Designing a minibinder for peptide deformylase 2

A lone phenylalanine stands among the leucines and valines of a helix near the start of our target, peptide deformylase 2 from Pseudomonadota. Facing it is a helical minibinder of 93 residues. Every structure here is modelled, and every effect on binding is predicted rather than measured.

Target sequence: MIEPLPRILVSELCKFVMAILNILRYPDERLHKIATEVPSITREIRTLVSNMAETMYAAPGIGLAATQVDVHQRIIVIDVSETRDELLVLINPEIIASSGNAETQEGCLSVPGIFDKVTRAEEVTVRATGIDGKSFEMDASGLLAVCIQHEMDHLMGKVFVEYLSPFKQSRILSKLKKQARRQIA

Starting binder: QEEEEEYSSSEKNKRMEELLEELANDEEAMKQLEEAFKKKLGPEQQKLFREFMKELKKNKALNIKTPEDFIKAFKKYFRKKALLYFFFKKKKQ

Each mutant is compared with the parent sequence, meaning the best design so far.

Q: What is your best estimate: does p.Phe78Tyr strengthen, weaken or preserve binding?

A: It weakens it, by this estimate, so the parent sequence stays. In binder helix 4, Phe78 rests against target Phe16 and Ala58. The mutant cannot be placed reliably, perhaps because its added hydroxyl suits that nonpolar patch poorly.

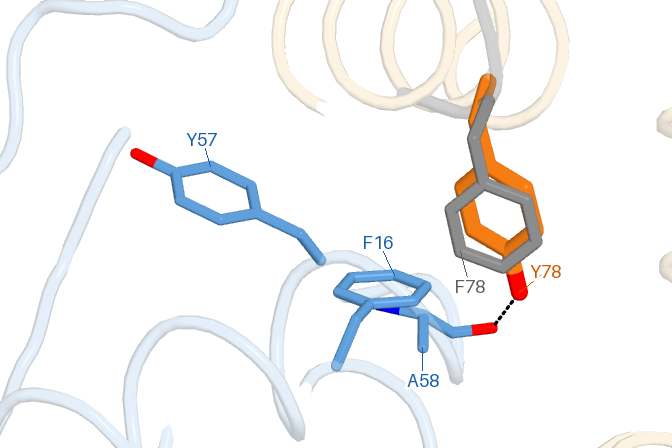
The p.Phe78Tyr site, with the old side chain gray, the new one orange, and target Phe16, Tyr57 and Ala58 blue. In every panel, a dashed line is a polar contact in that particular model; the text goes by what most predictions agree on, which may be fewer bonds.

Q: Suppose p.Leu33Arg is introduced. What happens to binding?

A: It probably weakens greatly, and leucine stays. Leu33, in binder helix 2, meets target Leu13, whereas the mutant has no dependable binding geometry. Burying a charge against leucine is a likely cost.

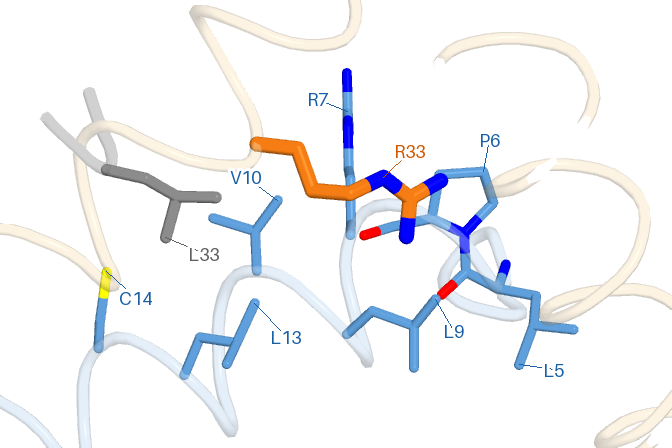
The p.Leu33Arg mutant laid onto the earlier pose, near target Leu9, Val10 and Leu13.

Q: Now, p.Leu83Phe: good idea or bad idea for binding?

A: Good idea; predicted affinity rises, and the mutation is kept. In binder helix 4, leucine touches target Glu82 and Arg84, while phenylalanine touches Ile62 and Arg84. Binder Gln45 also gains a hydrogen bond to the backbone of target Ala58. The larger ring may reach more nonpolar surface.

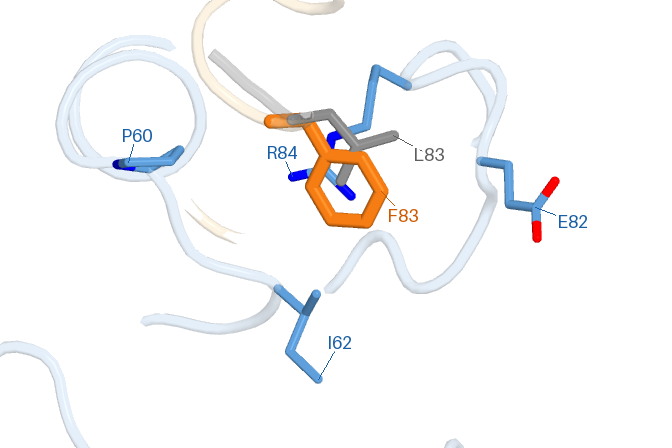
The p.Leu83Phe site with target Pro60, Ile62, Glu82 and Arg84.

Q: What would you expect if p.Ala29Leu and p.Gln93Phe were applied together?

A: Expect stronger binding, probably; both join the parent sequence. In binder helix 2, Ala29 only grazes target Val10, while leucine covers Pro6, Arg7 and Val10. At the binder's tip, Gln93 just brushes target Phe115. Phenylalanine instead settles among target Ile62, Glu106, Leu143, Val146, Cys147 and His150, its backbone hydrogen-bonding to those of Gly107 and Leu109. Both mutations plausibly bury more hydrophobic surface, but neither can take the credit alone.

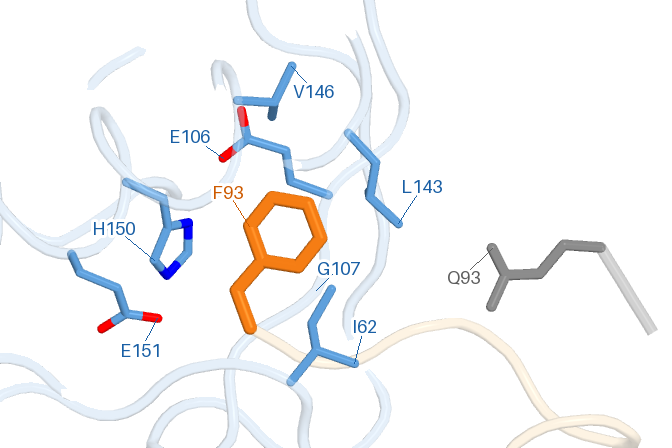
The p.Gln93Phe site, with the old binder laid onto the new pose, near target Ile62, Leu143, Val146 and His150.

Q: Would you expect p.Leu29Phe to loosen the binder's hold?

A: Yes, the modelled hold loosens sharply, so leucine remains. The ring retains target Val10 but gives up Pro6 and Arg7, and binder Phe74 loses target Leu13. It may be too bulky to sit where leucine does.

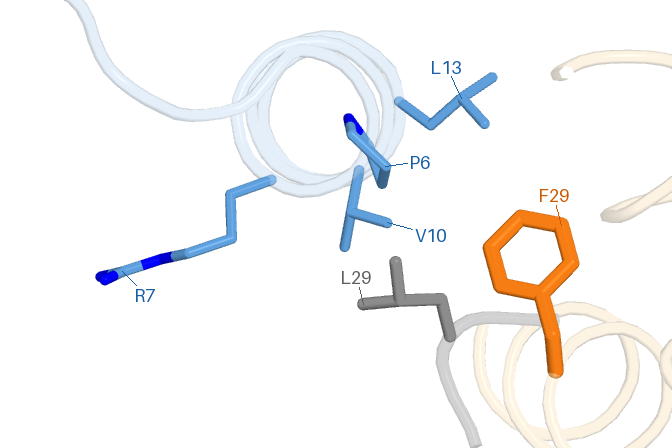
The p.Leu29Phe site with target Pro6, Arg7 and Val10.

Q: Does the p.Arg79Trp mutant lose affinity?

A: Yes, a large loss is predicted, and it is dropped. Arg79, in binder helix 4, forms a salt bridge with target Glu54 and lies against Tyr57 and Arg84. The mutant's placement is uncertain, but tryptophan cannot pair charges, which may explain the loss.

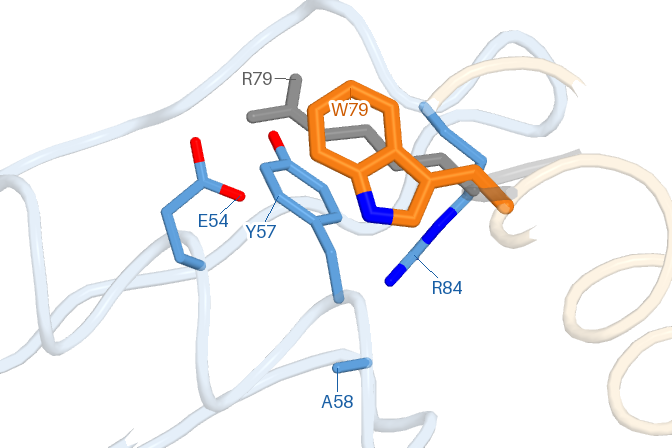
The p.Arg79Trp site with target Glu54, Tyr57 and Arg84.

Q: Can you estimate whether p.Phe83Arg strengthens, weakens or preserves binding?

A: It weakens it severely, by this estimate, so phenylalanine stays. In the parent sequence, the ring now lies against target Glu82 and Arg84. Arginine yields no trustworthy complex; it may sacrifice hydrophobic packing and repel target Arg84.

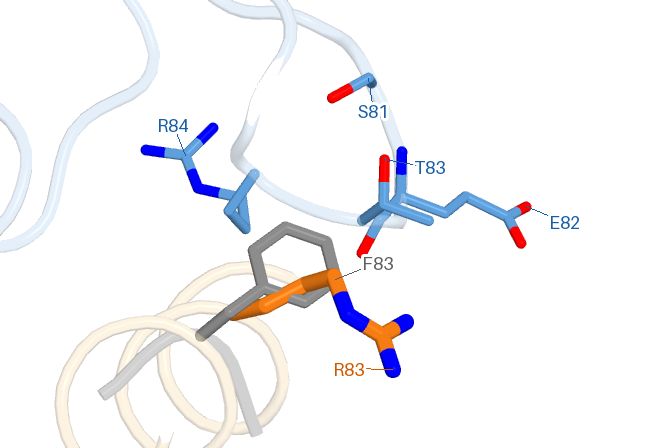
The p.Phe83Arg site with target Glu82 and Arg84.

Q: Suppose we introduce p.Lys40Gln. What becomes of binding?

A: It probably weakens, and lysine is retained. Lys40, in binder helix 2, touches target Val17, Met18 and Ile20 and hydrogen-bonds to the Ile20 backbone. Glutamine keeps the Val17 and Ile20 packing but loses Met18 and the bond, perhaps through its shorter reach.

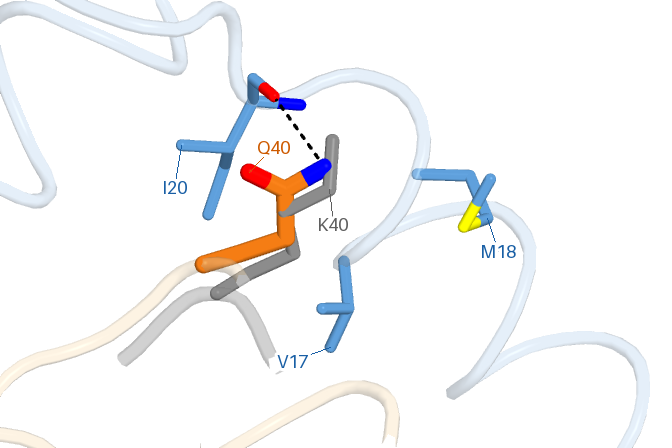
The p.Lys40Gln site with target Val17, Met18 and Ile20.

Q: And p.Lys40Tyr: good idea or bad?

A: Bad idea; computed binding drops steeply, and lysine stays. Tyrosine touches target Val17 and Met18 but loses Ile20 altogether. Both replacements forfeit the backbone hydrogen bond, suggesting that it matters.

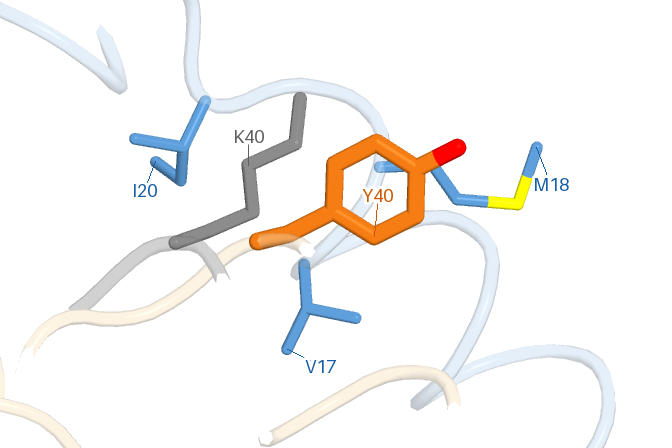
The p.Lys40Tyr site with target Val17, Met18 and Ile20.

Q: What would you expect from p.Gln32Glu against this target?

A: Expect stronger binding, probably; this becomes the parent sequence. Gln32, in binder helix 2, hardly reaches target Val10 and Cys14. Glutamate leans on Val10 and forms a salt bridge with target Arg7. Since the side chain's size changes little, its charge is the likely benefit.

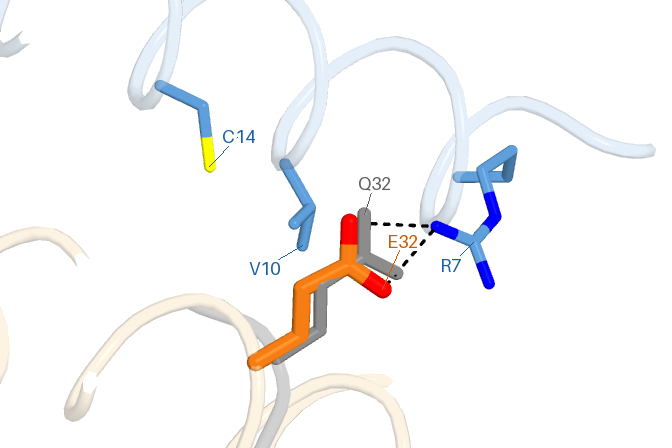
The p.Gln32Glu site with target Arg7, Val10 and Cys14.

Q: Would you expect p.Arg79Ser with p.Phe83Tyr to loosen the hold?

A: Yes, the predicted hold loosens greatly, and neither is kept. Binder Arg79 pairs with target Glu54, and binder Phe83 meets target Glu82 and Arg84; the mutant finds no convincing fit. Serine removes a charge and tyrosine adds a hydroxyl, but we cannot separate their effects.

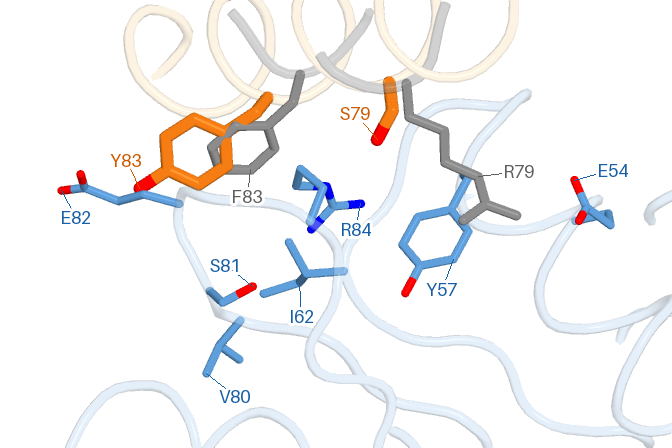
The p.Arg79Ser and p.Phe83Tyr sites with target Glu54, Tyr57, Glu82 and Arg84.

Q: Does the p.Leu23Trp mutant lose affinity?

A: Yes, computed affinity falls a long way, so leucine stays. Leu23, in binder helix 1, touches target Pro6 and Val10, while tryptophan touches Pro6 and Leu9. Crowding is possible, but this modest exchange does not explain so large a loss.

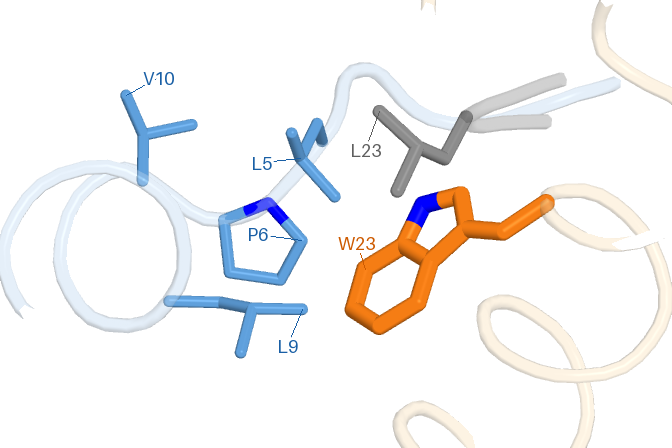
The p.Leu23Trp site with target Pro6, Leu9 and Val10.

Q: Your best estimate for p.Phe70His: does it strengthen, weaken or preserve binding?

A: It weakens it greatly, by this estimate, and is set aside. Phe70, in binder helix 4, sits against target Leu9. The mutant's position is unresolved; a smaller, more polar ring presumably makes a poor partner for leucine.

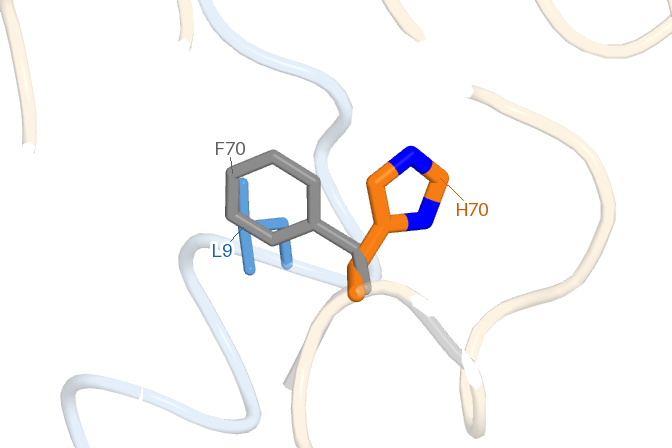
The p.Phe70His site with target Leu9.

Q: Suppose p.Leu19Thr goes into the binder. What happens to binding?

A: It likely improves, and threonine is carried forward. Leu19, in binder helix 1, touches target Leu5, whereas threonine meets Leu5, Pro6 and Leu9. Binder Met16, Leu41 and Phe70 gain target Leu9, Ile20 and Leu13 respectively, though binder Leu29 loses target Arg7. The smaller side chain may let the helices settle closer.

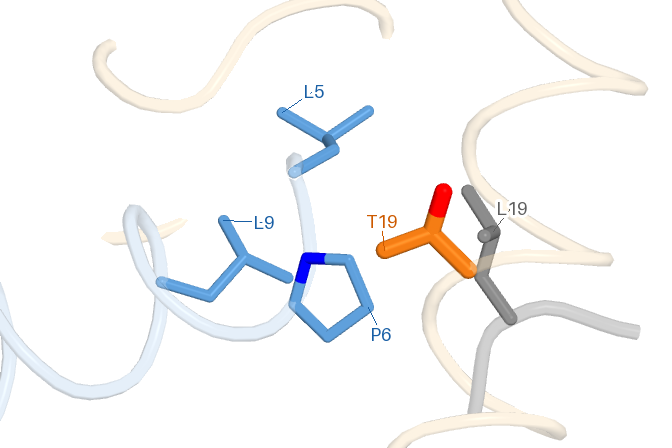
The p.Leu19Thr site with target Leu5, Pro6 and Leu9.

Q: Would you expect p.Pro67Ile to loosen the hold?

A: No, the predicted hold is about the same, and the parent sequence stands. In binder helix 4, either residue touches target Leu5, Ile8 and Leu9. Some contacts shift elsewhere, but both nonpolar side chains seem to serve.

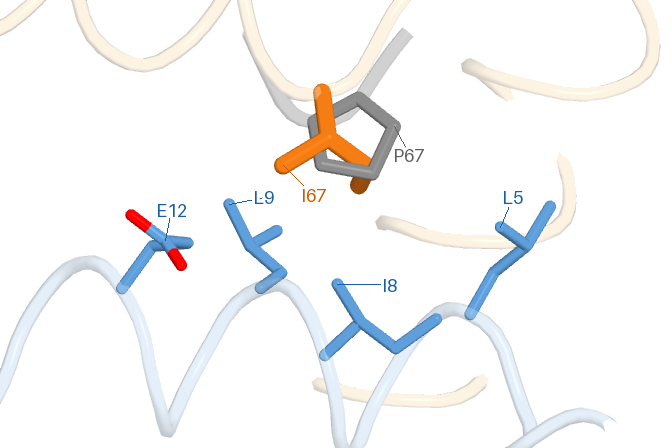
The p.Pro67Ile site with target Leu5, Ile8 and Leu9.

The best design carries p.Leu19Thr, p.Ala29Leu, p.Gln32Glu, p.Leu83Phe and p.Gln93Phe. It is predicted to bind far better than the starting binder, with a confidently modelled interface.

Final sequence: QEEEEEYSSSEKNKRMEETLEELANDEELMKELEEAFKKKLGPEQQKLFREFMKELKKNKALNIKTPEDFIKAFKKYFRKKAFLYFFFKKKKF

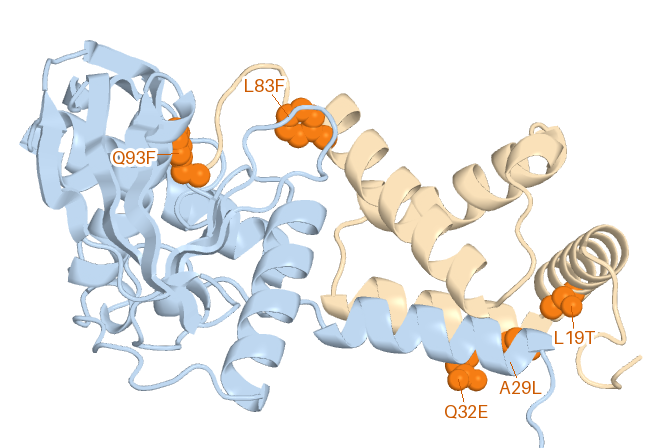
The final complex, with the target pale blue, the binder pale orange and the changed side chains as orange spheres.

What, then, does this target want? Along its helix from Leu5 to Met18, the predictions favor nonpolar binder residues at Leu23, Leu29, Leu33, Phe70 and Phe78, a compact threonine at position 19, and either proline or isoleucine at 67. Around that core they favor specific polar partners: binder Glu32 for target Arg7, binder Arg79 for target Glu54, and binder Lys40 for the backbone of target Ile20. They also favor binder Phe83 beside target Arg84, and binder Phe93 in the pocket around target Val146 and His150, although Phe93 is tested only together with Leu29. They disfavor added charge or polarity at binder positions 33, 70 and 78, arginine at 83, bulky rings at 23 and 29, and giving up the long basic side chains at 40 and 79.